Designing a minibinder against an Aurantimonadaceae thiamine diphosphokinase

The target is thiamine diphosphokinase from Aurantimonadaceae, possibly a single domain of it. The site combines a short helix, a strand tryptophan and nearby loops.

Target sequence: MSRFSILLAGHIAPTPALIAAVEGTRVIAADDGLRHAAELQVTPELWVGDFDSSPPRPAIELTSLPREPYPRDKAMTDGEIAIEAALTRGATGLLLVGALSGPRSDHAFAHLILALRYAARGVDVELFDGIERAWPLGPDRRAFDLAPGMQFSILKFSDLSGLTISGAKWPLDAVDLPFHSILTQSNEALGPIAVTVRQGTALLVAQADPKVR

Starting binder, 74 residues: MKLDDSTSEEEALDYLFDFAEEAEDSEEGQKKAIQFLDENKEYFEKNKRLKSYYNIAKIFFSEGEFKEFLELFR

A model of the two together, with the target as the first chain:
Amino acid sequence: MSRFSILLAGHIAPTPALIAAVEGTRVIAADDGLRHAAELQVTPELWVGDFDSSPPRPAIELTSLPREPYPRDKAMTDGEIAIEAALTRGATGLLLVGALSGPRSDHAFAHLILALRYAARGVDVELFDGIERAWPLGPDRRAFDLAPGMQFSILKFSDLSGLTISGAKWPLDAVDLPFHSILTQSNEALGPIAVTVRQGTALLVAQADPKVR
Amino acid sequence: MKLDDSTSEEEALDYLFDFAEEAEDSEEGQKKAIQFLDENKEYFEKNKRLKSYYNIAKIFFSEGEFKEFLELFR
């Protein structure tokens, strides 16, 4: 198993939980995501950026590892380039850091879409900014080890069918929800939860346990 | 300028950013910033956080990109 952390330009809180999550992973920074590296106590093995449309910053090897060539496809975002570099380097799981929020809501939304696209390709994807964690959901029942009282929501990106949530204050059993419904907002864990989404695209977003933060 | 064990991490980073700021103003400032990094490599290698700042600064300073270094962290 080879887990990569992708440093993106959004907001983070360099909490002990985030530092621990990044520790021991291989790290690639995309553009301004490089600014997070020091506070997360890592040195990325690669720094990637857009070579065609802003002051150019070529991909730079930040360790002694050899630089690998990348596709010349200028339509890719820096985040896509970083993830594809990780996959070429053997990534089987991704931790997206600096993806959940930031000063630009359009960038945060694009990062969520990016996570969902790679999850749809079968890549194990998690997002963590130090306070909030998020995971793409799917048709296989999945357990999440949330502590009692932790807040979570299901963010929808389509109509959902067969949404099941157990172990929560407001459980659901195989419900269908239209995209515009806010029913799944602000639920609370009673301990570990399990979630299944038979059809549709969604993320689980949870607050970090304050005691571990 | 040479840092020692009595220099806190925050003091060392303050010096690093001060040198980068002065490097924007003159070629002599740029030489001093590079010299500060080179003289204090051992200090910055004492933990992973400082080492990461050192590695990033080394890349930017070697390219003459002192303003860009400052903007990255603002």

The binder starts with its third helix lying across target Leu34, Ala38 and the Gln41 to Thr43 loop, reaching on to Trp47, Ile60 and Leu62. Its fourth helix meets target Asp32, Leu34, Arg35 and Arg57. All structures here, and every rise, fall or lack of change in affinity, are computed rather than measured. Each design makes substitutions in the binder, beginning from the best design so far, and is compared with it.

1. With L72Y/F73Y, predicted affinity falls sharply. Binder Leu72 originally rests against target Asp32, Leu34 and Arg35, with binder Phe73 also against Arg35. The variant cannot be placed reliably on the target, so its contacts are unknown. Two larger, hydroxyl-bearing side chains may be hard to accommodate here.

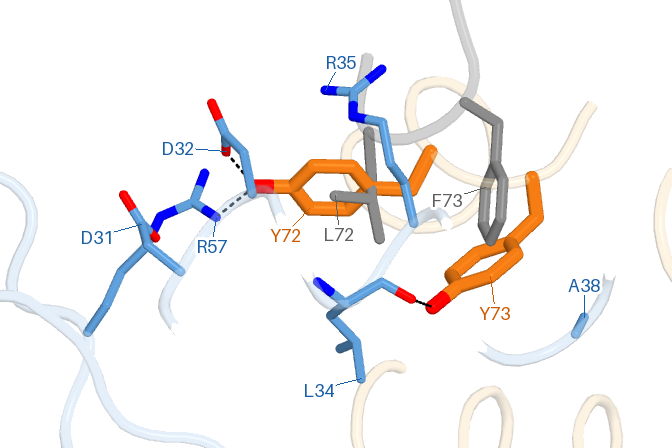
L72Y/F73Y near target Asp32, Leu34 and Arg35, with old side chains in gray, new ones in orange and target residues in blue. Only one of the repeated predictions is pictured each time, with dashes for its possible hydrogen bonds; a bond that most other predictions lack is treated as absent in the text.

2. S52W/E68S brings a large decrease in predicted affinity. Binder Ser52 sits close enough to hydrogen-bond to the backbone of target Ala38 and Val42, while binder Glu68 lies against target Arg57. No dependable complex emerges for the variant. Tryptophan is plausibly too big for the serine's place, though shortening residue 68 may also matter.

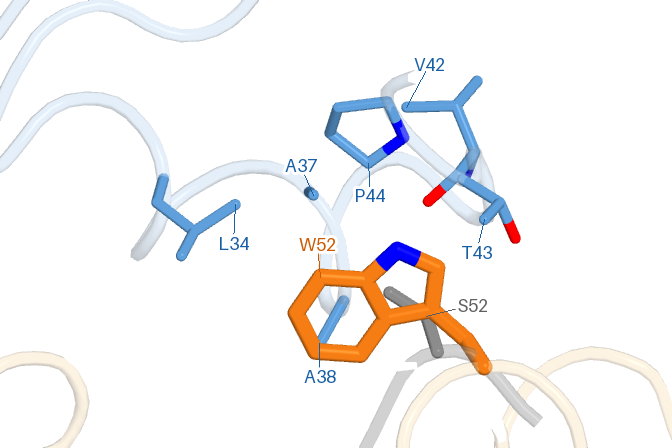
S52W beside target Ala37, Ala38 and Val42.

3. K48H/I59M leaves predicted affinity about the same. Binder His48 touches target Gln41 as the lysine did. Binder Met59 keeps the isoleucine's contacts with target Ile60 and Leu62 and also reaches Trp47. Both positions seem to allow some variation, but the added contact brings no net benefit, and the starting design is kept.

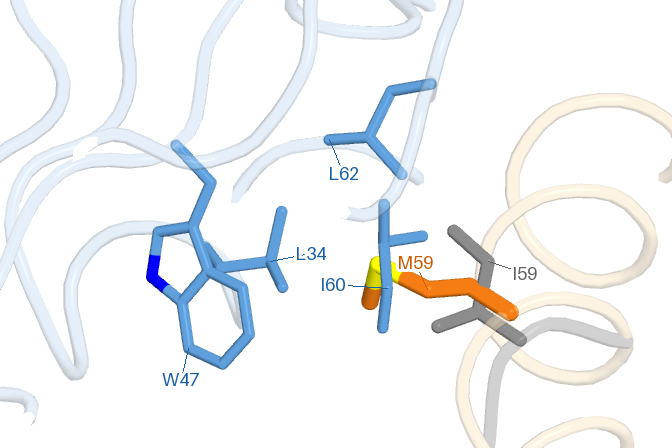
I59M among target Trp47, Ile60 and Leu62.

4. For I56Y/F73Y, predicted affinity decreases steeply. The substitutions disturb binder Ile56, which covers target Leu34, and binder Phe73, which leans on target Arg35. The variant's binding geometry is uncertain. F73Y is shared with design 1, which makes it a suspect, but a tyrosine could equally crowd position 56.

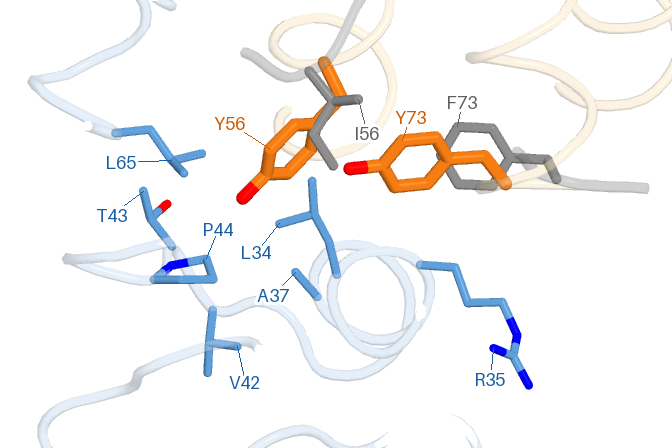
I56Y/F73Y with target Leu34, Arg35 and Ala37.

5. R49I/N55T makes predicted affinity fall a long way. In the starting design, binder Arg49 forms a salt bridge with target Glu39, and binder Asn55 hydrogen-bonds to target Thr43. Isoleucine cannot pair with a charge, and threonine has less reach than asparagine. Either could matter, but there is no trustworthy model of the new interface to check.

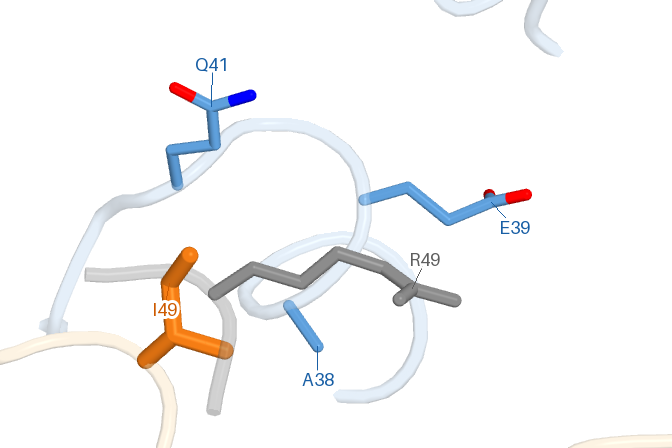
R49I next to target Ala38, Glu39 and Gln41.

6. After S52E/Y53A, predicted affinity decreases greatly. Binder Tyr53 had covered target Ala38 and hydrogen-bonded to Glu39, and alanine has neither its ring nor its hydroxyl. Glutamate puts a longer, charged side chain where binder Ser52 met the target backbone. Both are plausible costs, although the variant has no well-defined placement.

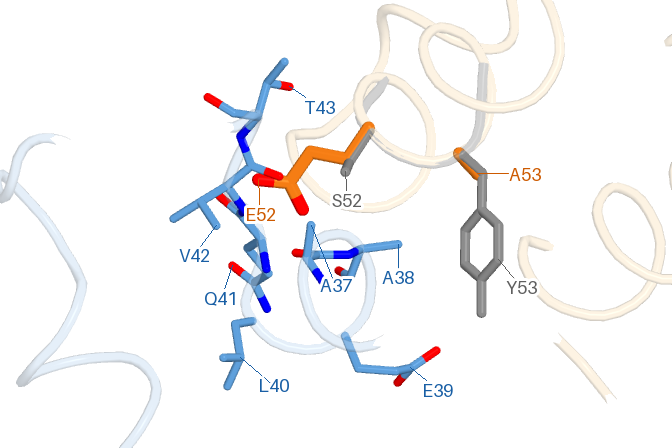
S52E/Y53A, overlaid on the earlier design's pose, near target Ala38, Glu39 and Val42.

7. With E68W/L72I, predicted affinity rises. Binder Trp68 keeps the glutamate's contact with target Arg57, now offering a broad aromatic face of the kind arginine often favors. Binder Ile72 stays on target Leu34 and Arg35 but trades Asp32 for Trp47, a better partner for a hydrocarbon side chain. Binder Arg49, Phe60 and Phe73 also gain contacts with target Ala38, Leu62 and Leu34, respectively. Better nonpolar packing is a likely explanation, though the credit cannot be divided. Both substitutions are carried forward.

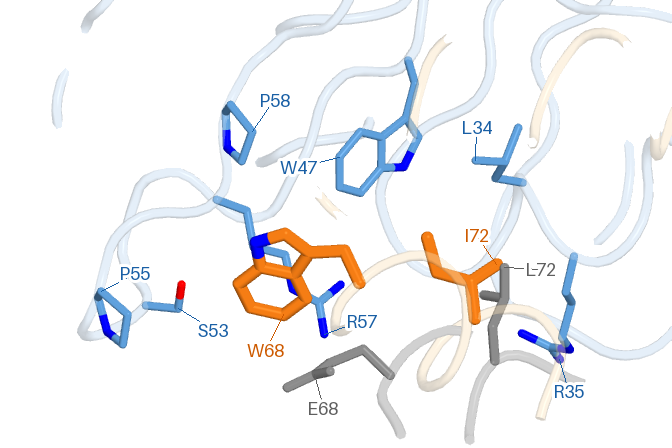
E68W/L72I against target Leu34, Arg35, Trp47 and Arg57.

8. N55T/I72Y produces a steep fall in predicted affinity. Binder Thr55 only grazes target Thr43, without the asparagine's hydrogen bond. Binder Tyr72 keeps target Arg35 and Trp47 and hydrogen-bonds to Asp32, but leaves Leu34. Contacts shift elsewhere too, with binder Arg49 moving from target Ala38 and Glu39 to Gln41. The new hydrogen bond apparently cannot offset these changes.

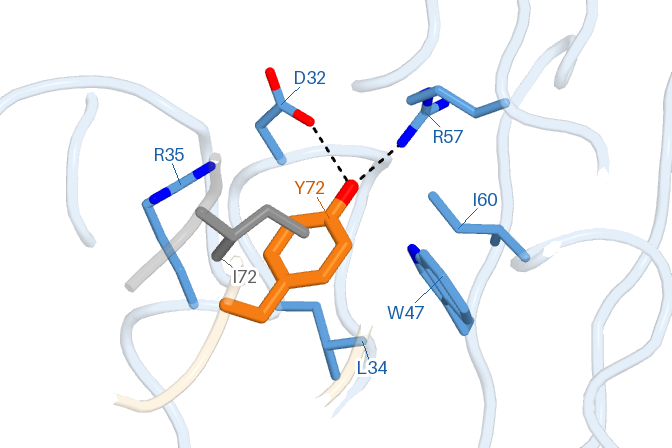
I72Y among target Asp32, Leu34, Arg35 and Trp47.

9. S52V/S62A increases predicted affinity. Binder Val52 gives up the serine's hydrogen bond to the backbone of target Val42 and nestles among Ala37, Ala38, Gln41 and Val42. The gain comes even though binder Lys48 and Arg49 lose salt bridges to target Glu23 and Glu39, respectively. Binder residue 62 makes no lasting target contact in either form, so valine filling a small hollow is the likelier cause, although alanine could help by stabilizing the helix. This becomes the best design so far.

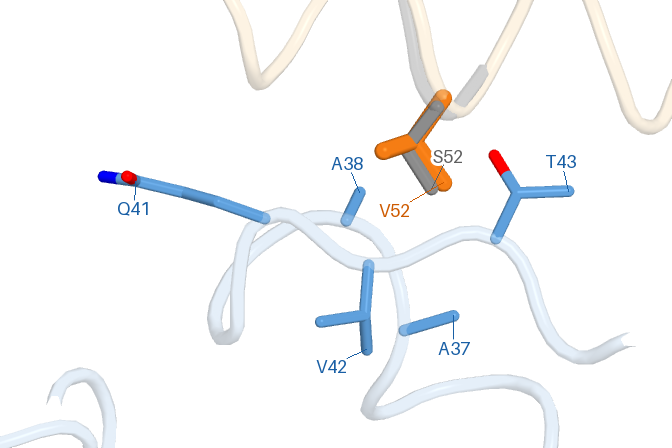
S52V among target Ala37, Ala38, Gln41 and Val42.

10. On adding V52F/I72Y, predicted affinity falls heavily. Aromatic rings replace two compact binder side chains, Val52 by target Ala37 and Ala38, and Ile72 by target Leu34, Arg35 and Trp47. The modelled complex is too uncertain to read, but crowding at either spot is a reasonable guess.

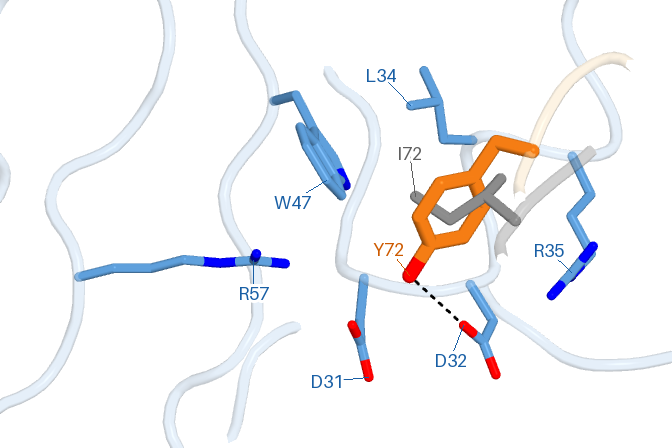
I72Y near target Leu34, Arg35 and Trp47.

11. V52A/W68L decreases predicted affinity. Binder Ala52 still touches target Ala38 and Gln41 but no longer reaches Ala37 or Val42. Binder Leu68 meets target Trp47 and Arg57, as Trp68 does in the best design so far, with a smaller side chain. The salt bridges to target Glu23 and Glu39 return, while binder Asn55 loses its hydrogen bond to target Thr43 and binder Ile56 leaves target Leu34. As in design 9, close fit seems to count for more than those charge pairs.

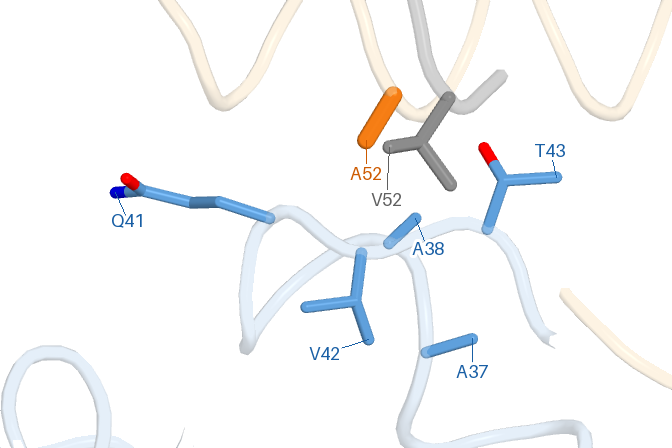
V52A beside target Ala37, Ala38, Gln41 and Val42.

12. With I59M/I72E, there is a large fall in predicted affinity. Binder Glu72 forms a salt bridge with target Arg35 and still touches Trp47, but it loses Leu34 and sits near the negative Asp32. Binder residue 59 shifts from target Leu62 to Ile60. Since I59M is tolerated in design 3, albeit in another background, repulsion and lost nonpolar packing at position 72 are the more probable causes.

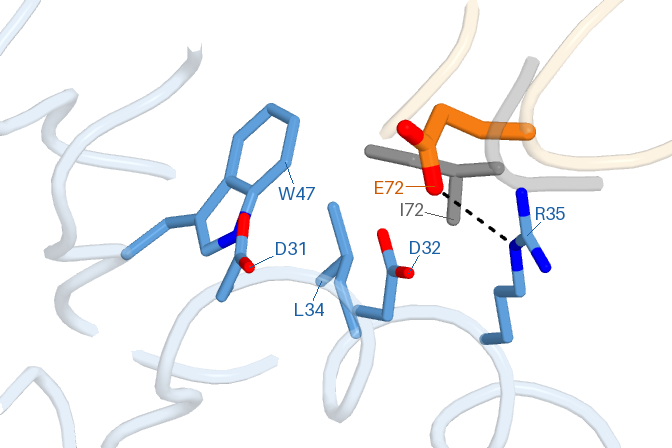
I72E with target Asp32, Leu34, Arg35 and Trp47.

13. K48N/V52L sharply decreases predicted affinity. Binder Lys48 and Val52 both touch target Gln41 beforehand, and where their replacements sit cannot be established. Leucine is hydrophobic like valine, but it is longer and branches farther from the backbone, so it may not fit the hollow. The asparagine could contribute as well.

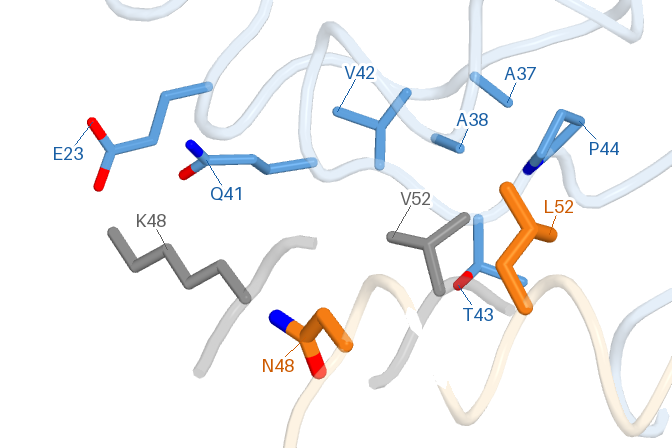
K48N/V52L near target Glu23, Ala38, Gln41 and Val42.

14. For K48L/V52F, predicted affinity falls far below that of the best design so far. No convincing arrangement replaces the old contacts of binder Lys48 and Val52 around target Gln41. Phenylalanine at position 52 fares as poorly here as in design 10 with a different partner, which suggests the ring is too large.

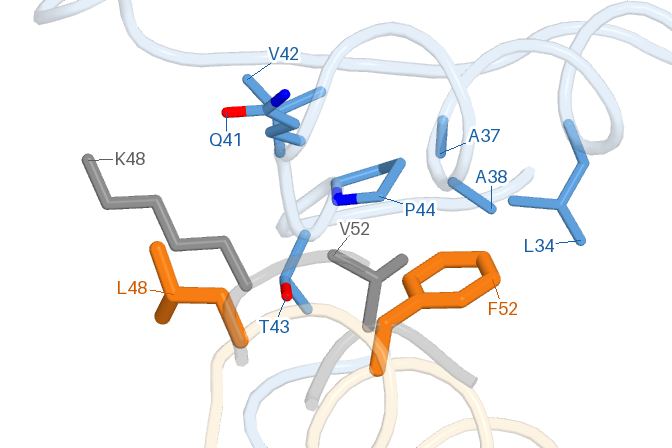
K48L/V52F near target Ala37, Ala38, Gln41 and Val42.

15. V52I/F60V leads to a major decrease in predicted affinity. Binder Ile52 retains the valine's contacts, whereas binder Val60 keeps only target Trp47, losing the phenylalanine's reach to Leu34 and Leu62. Binder Lys48 also leaves target Gln41, and binder Ile72 now touches target Asp32. The missing ring is the most visible explanation, but isoleucine's extra bulk cannot be ruled out.

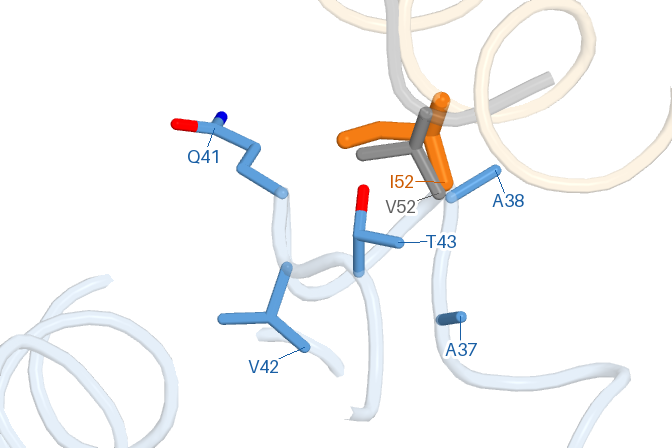
V52I among target Ala37, Ala38, Gln41 and Val42.

16. With R49Q/F60Y, predicted affinity falls steeply. Binder Gln49 touches target Ala38 just as the arginine did. Binder Tyr60, however, lies against target Ile60 instead of Leu34, Trp47 and Leu62. Binder Ile56 loses target Leu34, while binder Trp68 picks up target Pro55 and Pro56. The added hydroxyl may be unwelcome in the nonpolar patch, displacing the ring.

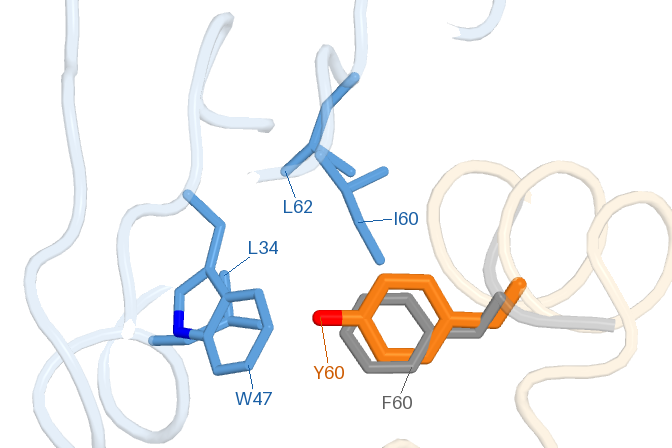
F60Y with target Leu34, Trp47, Ile60 and Leu62.

17. V52K/F73Q greatly decreases predicted affinity. Lysine brings length and charge to the hollow that binder Val52 fills, and glutamine removes the ring that binder Phe73 lays on target Leu34 and Arg35. Lost nonpolar packing is a plausible reason, though the variant's position on the target is unresolved.

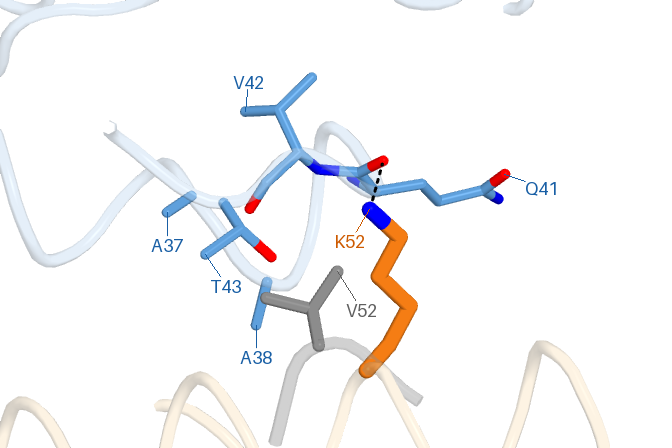
V52K beside target Ala37, Ala38, Gln41 and Val42.

18. R49Y/V52D gives a severe fall in predicted affinity. Binder Arg49 and Val52 both rest on target Ala38 before the change, and no reliable contacts can be assigned afterward. Aspartate is close to valine in size, so the cost may lie in burying its charge, with a possible contribution from the tyrosine.

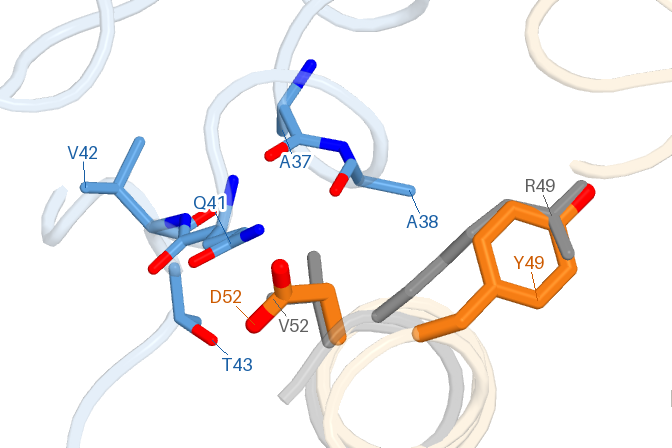
R49Y/V52D, overlaid on the earlier design's pose, near target Ala38, Gln41 and Val42.

The best design overall is design 9, which carries S52V/S62A/E68W/L72I. Its predicted affinity is far above that of the starting design, and its interface is modelled with confidence.

Final sequence: MKLDDSTSEEEALDYLFDFAEEAEDSEEGQKKAIQFLDENKEYFEKNKRLKVYYNIAKIFFAEGEFKWFLEIFR

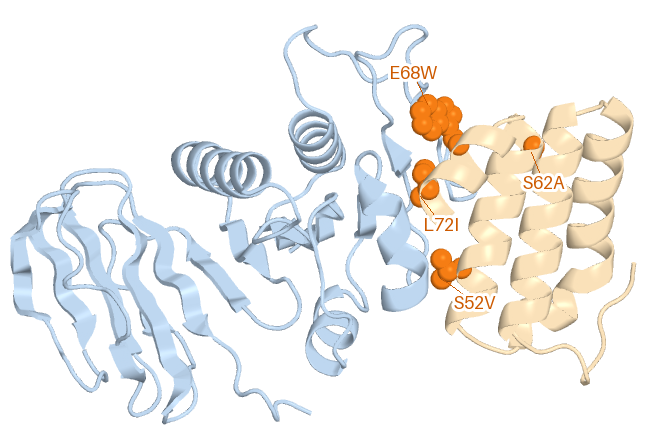
The whole final complex, with the target in pale blue, the binder in pale orange and side chains that differ from the start as orange spheres.

The predictions favor a binder that covers target Leu34, Trp47 and Leu62 with closely fitting nonpolar side chains. Binder Phe60 and Ile72 do this, supported by Ile56 and Ile59, while binder Trp68 and Phe73 set aromatic rings against target Arg57 and Arg35. At binder position 52, a compact valine best suits the hollow between target Ala37, Ala38, Gln41 and Val42. Binder Tyr53 also rests on target Ala38, and binder Asn55 keeps a hydrogen bond to target Thr43. Salt bridges from binder positions 48 and 49 appear dispensable.

The predictions disfavor designs with large or charged residues at binder position 52, valine or tyrosine at 60, tyrosine or glutamate at 72, tyrosine or glutamine at 73, or threonine at 55. Because every design changes two residues at once, these preferences for individual positions remain inferences.